Fitting a nanobody to the helical face of an HPt domain

How can a binder cover oily and aromatic side chains while also accommodating the charged and polar groups between them? That is the problem posed by a mostly helical site on the target, an HPt domain-containing protein from Bacteroidota. All structures and binding changes described here are computed, not measured.

Target sequence: MNSGANHNHFAFSHPFNDQYINELYDNDPILIDETFGDVIREYSPMLQDVFVCYRAGDIRALRSAIHRIKPLLGYVGLTSIQSECQQFESNCERDVFPSLHDDFATLSANLTSAKALIEGEKARLEAFLNSR

Starting nanobody: QVQLQESGGGLVQAGGSLRLSCAVSGITVSNYFMYWYRQAPGKQRELVAIILDEGNTDYADSAKGRFTISRDNTKNTVYLQMDNLKPEDTAVYYCNALNEDGQYWGQGTQVTVSS

Predicted structure:
């Protein structure tokens, strides 16, 4: 089922990549809902680990923590934030002050906001599924 | 309501000193990474100094040896002591707070260094 074009279809809202999600999961909203649930459970501890590594000043550990959280954003179709993770991974071991801290402040704000976005979009999807 | 209010800017002669303050309400500064940024007219905003929630500090090369970031947890305030000021330091200075819960910006304070 395509977003926005069919009766009784759920359309993922900006900033979620609706087309990417539906292609990835073959338009299966039950599977998508379960996947969002799995991501929500894993997300908070991984986000905390990102900040722990940054506090420690351990740049290689920070890169690894970003590497681990990055696929969760892809699984839920936050593809722009996933790309920001990739860019940070590519740059962080070559970054020096101030670029590292600036890049981290930008990325971490988006990662923190993503938690609420994922929870809100799952709630929208659940309401849709329950109303069918 | 979270508020970050910078103060202490002004006009100063080259070689002089200023102390900027960032008075914070609505959050506890020791739970946040605290940043000083600056933005000169027509330039991108640039990071000047950071104090991590554990107290570790770091500085831009242009600020090392001249600027000192510090924190007074009892006043919930972050400072930027700026010594040996140069015309190139002329900018609006902003404080910023960041942690896992969010990010907040102040409105900025103007620093003007005359030659």

Numbering runs sequentially along each chain and follows no antibody scheme. The nanobody's binding loops are CDR1, CDR2 and CDR3. Each design adds a mutation to the reference, meaning the best design so far, and is compared with it.

1. Problem: How would you characterise the impact of L52→F, in CDR2, on the bound state? Solution: The bound state is predicted to be stabilised. Leucine meets only target Y54, whereas phenylalanine also reaches target R55 and H101, and binder I50 gains contact with target Y54. A broad, flat ring probably suits these planar side chains. This design becomes the reference.

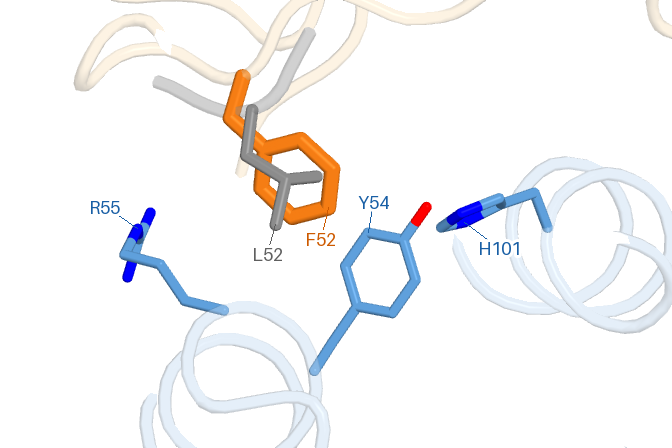
L52→F beside target Y54, R55 and H101, with the old side chain gray, the new one orange and target residues blue. Each close-up shows one of several predicted models, with close polar atoms joined by dashes; the text counts only contacts that most of the models share.

2. Problem: Good or bad for binding: D101→P in CDR3? Solution: Very bad, by prediction. Aspartate only grazes target T112, and the proline cannot be placed reliably, so contacts do not explain the loss. Proline restricts the backbone and lacks an amide hydrogen, which may upset the loop's shape. The reference keeps D101.

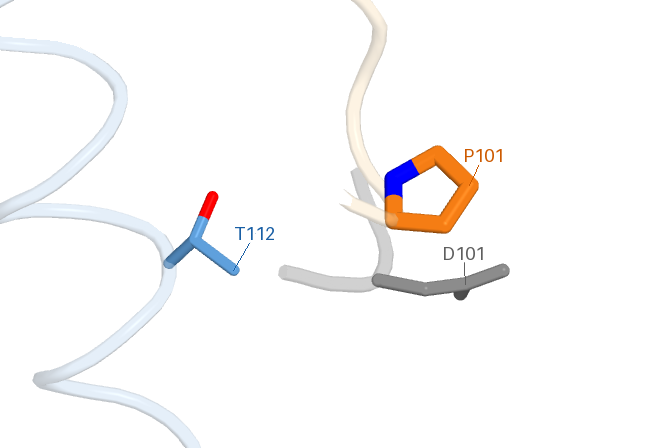
D101→P with target T112.

3. Problem: Does D58→L in CDR2 make this binder stickier to the target? Solution: No, it is predicted to be less sticky. Aspartate lies against target P98 and H101 and hydrogen-bonds to the histidine. Leucine still touches the histidine but cannot form that bond. Binder I50, F52 and L98 also lose contact with target Y54, R55 and A109, respectively. A polar partner seems useful here, and D58 stays.

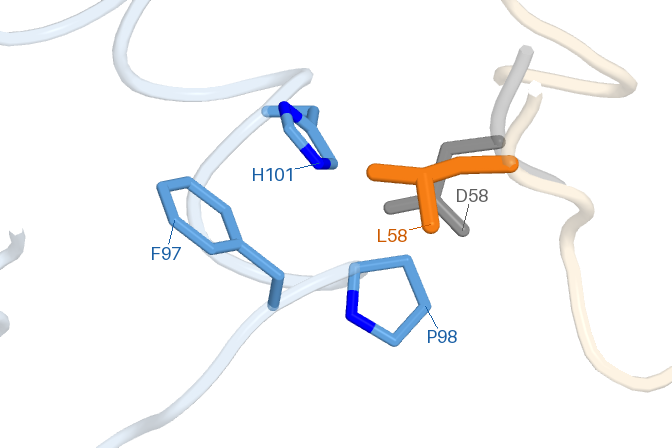
D58→L with target F97, P98 and H101.

4. Problem: Hypothetically, would F33→W in CDR1 make this binder worse at binding the target or better? Solution: Much worse, in the model. Tryptophan retains phenylalanine's contacts with target F51, Y54 and R55 and adds F104. However, binder I50 parts from target Y54, and binder L98 from target A109. The larger ring may gain its reach by disturbing nearby packing. F33 stays.

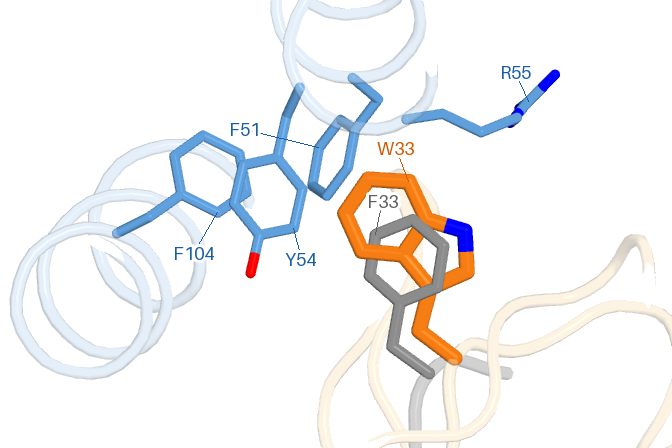
F33→W with target F51, Y54, R55 and F104.

5. Problem: Relative to the reference, is the CDR1 variant Y35→F a tighter or a looser binder? Solution: Tighter, as computed. Both rings rest on target A105, and binder Y37 now also presses against target D102. Removing the hydroxyl may spare the cost of burying a polar group while preserving the ring's fit. F35 joins F52 in the reference.

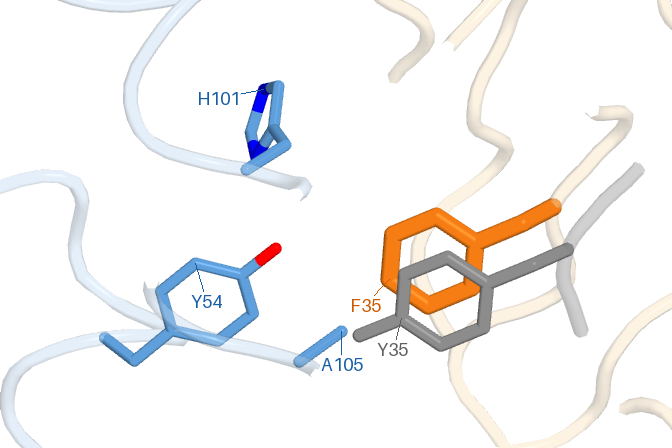
Y35→F with target Y54, H101 and A105.

6. Problem: Would you rate E100→I in CDR3 as positive, negative or null for affinity? Solution: Null, most likely, as predicted affinity hardly moves. Glutamate touches target F51 and forms a salt bridge with target R55. Isoleucine gives up that charge pair but lies against target L47, Q48 and F51. The added packing appears to offset the lost bridge, and the reference is unchanged.

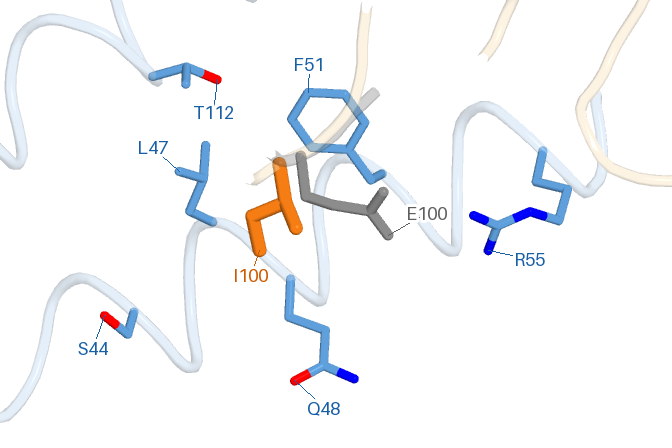
E100→I with target L47, Q48, F51 and R55.

7. Problem: What does F52→A in CDR2 do to the bound state? Solution: The modelled bound state is strongly destabilised. The ring spans target Y54, R55 and H101, while alanine makes no lasting contact. Binder Y37 also loses its hydrogen bond and packing with target D102. New contacts elsewhere, such as binder D58 with target F97, apparently cannot replace the missing bulk. F52 stays.

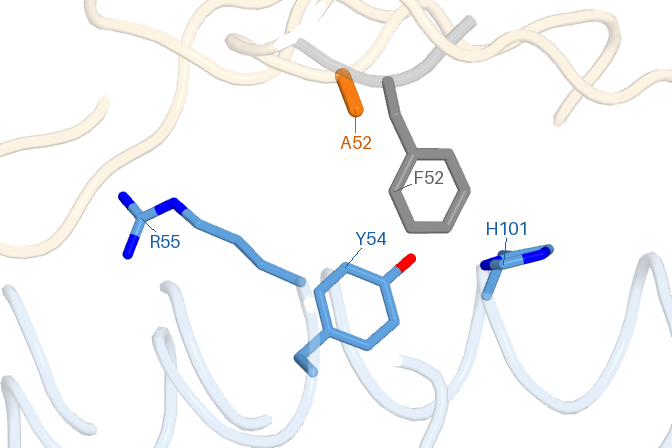
F52→A with target Y54, R55 and H101.

8. Problem: Good or bad for binding: D58→F in CDR2? Solution: Very bad, according to the prediction. Phenylalanine still touches target P98 and H101 but loses the hydrogen bond to the latter. Binder Y37 separates from target D102, and binder L47 from target H101, although CDR3 gains contacts with target S108 and T112. As with leucine, nonpolar surface seems a poor substitute for aspartate's bond. D58 stays.

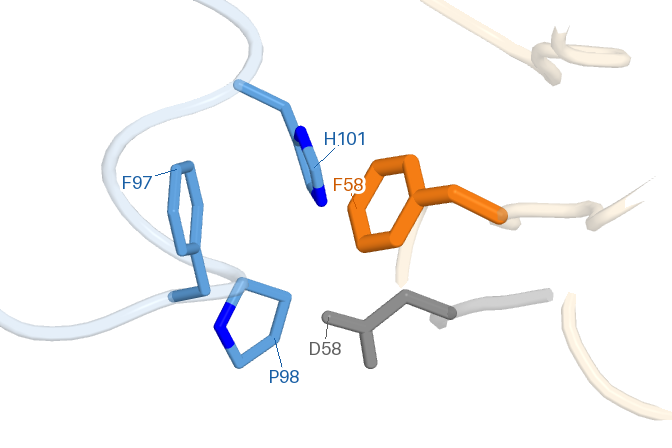
D58→F with target F97, P98 and H101.

9. Problem: Does Q103→R in CDR3 make this binder stickier? Solution: Yes, it is expected to be stickier. Glutamine touches target A109, while the longer arginine lies across target A105 as well. Small alanines leave room for its hydrocarbon stem. Attraction to nearby target D102 may help too, although this design shows no salt bridge there. R103 enters the reference.

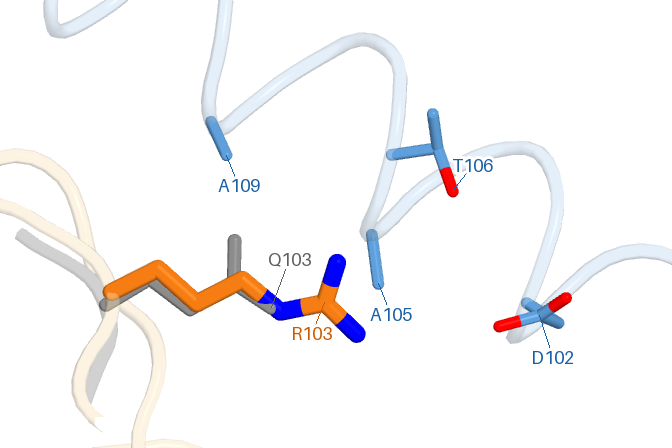
Q103→R with target D102, A105, T106 and A109.

10. Problem: With binder R103 in place, would E100→I make binding worse or better? Solution: Better, in the model. Glutamate touches target Q48 and F51 and pairs with target R55. Isoleucine again trades the bridge for contact with target L47, but now its backbone hydrogen-bonds to target T112, and binder R103 forms a salt bridge with target D102. These additions may explain why a previously neutral mutation now helps. I100 is carried forward.

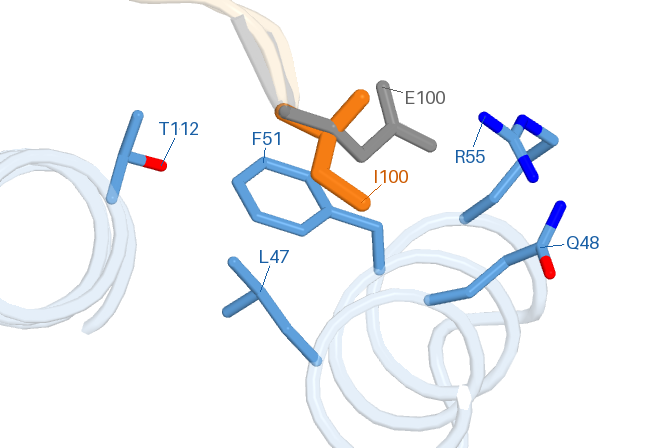
E100→I with target L47, Q48, F51, R55 and T112.

11. Problem: Relative to the reference, does the CDR3 variant R103→Y bind more tightly or more loosely? Solution: Far more loosely, as computed. Tyrosine keeps contact with target A109 but loses target A105 and the salt bridge to target D102. Binder L98 newly reaches target F51, yet arginine's charge and flexible length seem to matter much more. R103 stays.

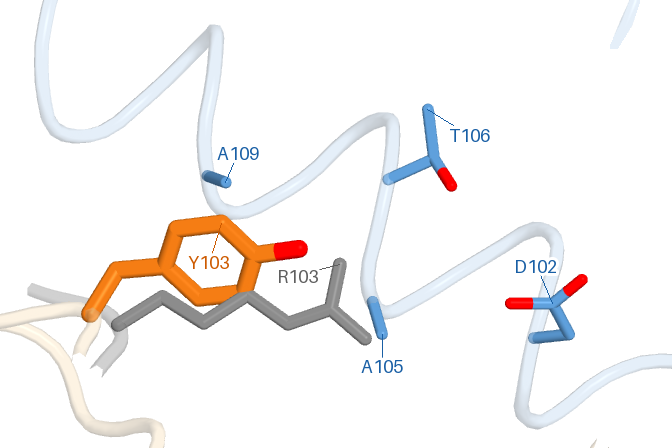
R103→Y with target D102, A105, T106 and A109.

12. Problem: Is L98→T in CDR3 positive, negative or null for affinity? Solution: Strongly negative for predicted affinity. Leucine sits against target F104 and A105, whereas the shorter, more polar threonine only brushes target A105 and S108. Binder R103 gains a hydrogen bond to the backbone of target A105, but the lost hydrophobic packing probably outweighs it. L98 stays.

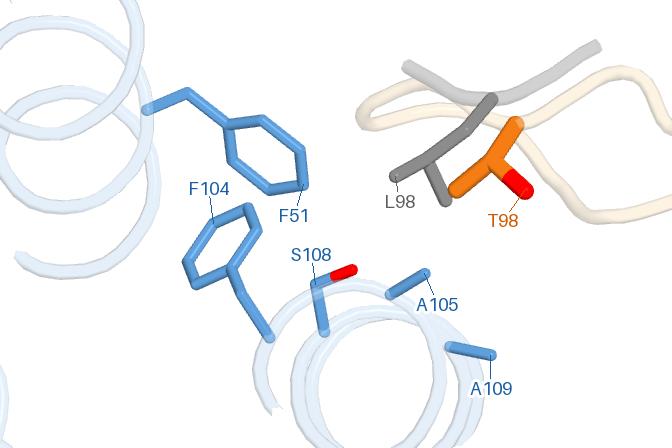
L98→T with target F104, A105 and S108.

13. Problem: How would you characterise the impact of Y59→F, in CDR2, on the bound state? Solution: The computed bound state is essentially unaltered. Either ring makes only glancing contact with target P98, so the hydroxyl probably matters little at this edge of the interface. The reference keeps Y59.

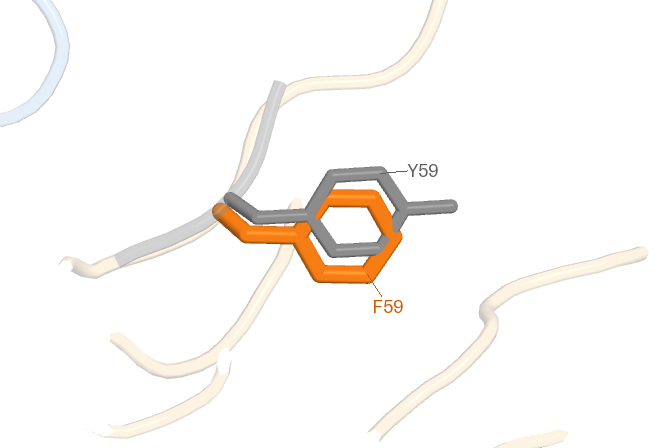
Y59→F, with no target residue near enough to be drawn.

14. Problem: Good or bad for binding: D53→W in CDR2? Solution: Bad, by prediction. Aspartate both touches target R55 and forms a salt bridge with it. Tryptophan preserves the contact without the charge pairing. Aromatic rings can sit favourably against arginine, but here the carboxylate appears to be worth more. D53 stays.

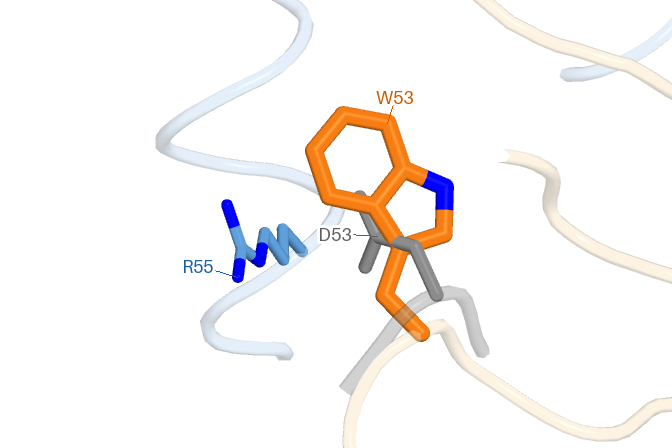
D53→W with target R55.

15. Problem: Does F35→I in CDR1 make this binder stickier to the target? Solution: No, it is modelled as less sticky. Phenylalanine rests on target A105, which isoleucine hardly reaches. Binder R103 loses its salt bridge to target D102, although binder L47 gains contact with that aspartate. Hydrophobicity alone seems insufficient without the ring's reach. F35 stays.

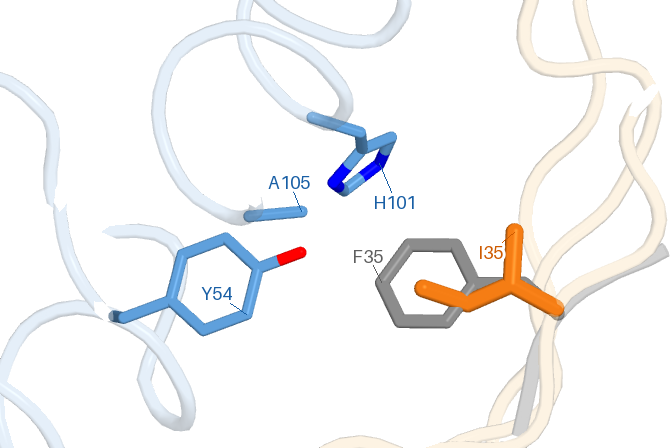
F35→I with target Y54, H101 and A105.

16. Problem: Hypothetically, would F33→L in CDR1 make binding worse or better? Solution: Much worse, as predicted. Leucine holds on to target F51 and Y54 but not R55. Binder E54 also loses contact with that arginine, and binder R103 loses its bridge to target D102. With both a larger and a smaller side chain faring poorly, phenylalanine appears closely matched to the space. F33 stays.

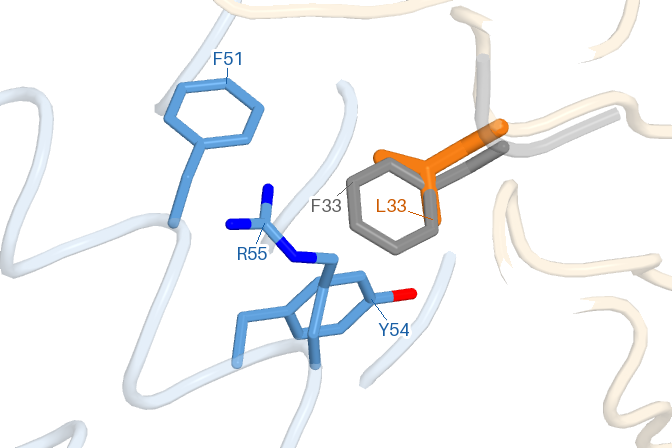
F33→L with target F51, Y54 and R55.

17. Problem: Relative to the reference, is the CDR3 variant L98→F a tighter or a looser binder? Solution: Much looser, in the model. The ring adds target F51 and S108 to leucine's partners, F104 and A105. Binder F35 gains target H101, but binder F33 loses target R55. Crowding is a plausible cause, since touching more residues need not mean fitting them well. L98 stays.

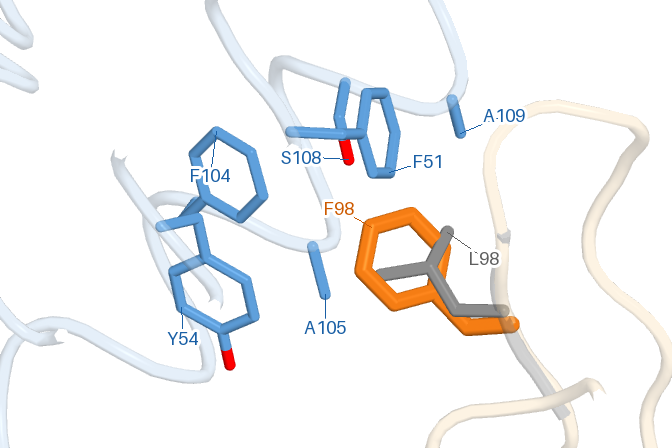
L98→F with target F51, F104, A105 and S108.

18. Problem: Would you rate F52→Y in CDR2 as positive, negative or null for affinity? Solution: Null, most likely, with little computed change. Tyrosine keeps the contacts with target R55 and H101 but drops target Y54. This suggests that a ring reaching the arginine and histidine supplies much of the benefit. The reference keeps F52.

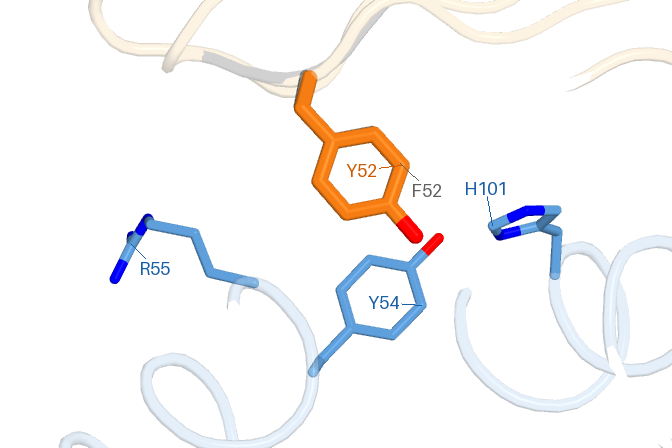
F52→Y with target Y54, R55 and H101.

The best design overall is design 10, which combines Y35→F, L52→F, E100→I and Q103→R. It is predicted to bind far better than the starting nanobody, and its interface is modelled with confidence.

Final sequence: QVQLQESGGGLVQAGGSLRLSCAVSGITVSNYFMFWYRQAPGKQRELVAIIFDEGNTDYADSAKGRFTISRDNTKNTVYLQMDNLKPEDTAVYYCNALNIDGRYWGQGTQVTVSS

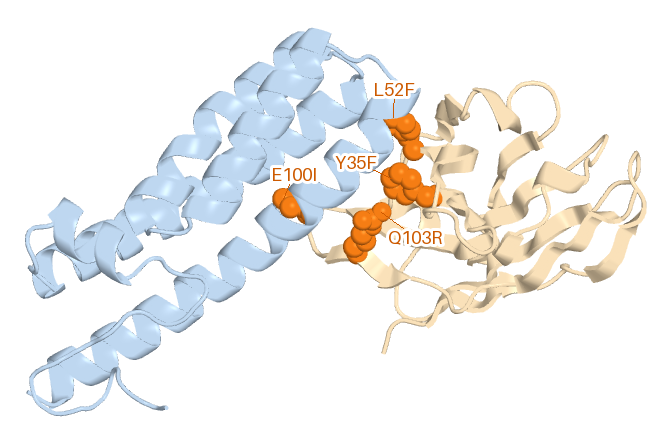
The whole final complex, with the target pale blue, the binder pale orange and the side chains that differ from the start as orange spheres.

What, then, does this target want? The predictions favour nonpolar side chains of well-matched size: phenylalanine at binder position 33 against target F51, Y54 and R55, phenylalanine at 35 over target A105, and leucine at 98 against target F104 and A105. Binder position 52 does best with phenylalanine or tyrosine reaching target R55 and H101. Isoleucine at 100, beside target L47, Q48 and F51, helps once binder R103 is present.

Around this packing, the predictions favour complementary polar partners: binder D53 for target R55, binder D58 for target H101, and binder R103 for target D102, which also takes a hydrogen bond from the binder's framework residue Y37. They argue against exchanging those charged residues for oily or aromatic ones, enlarging or shrinking binder positions 33 and 98, removing the rings at 35 and 52, or putting proline at 101 in CDR3.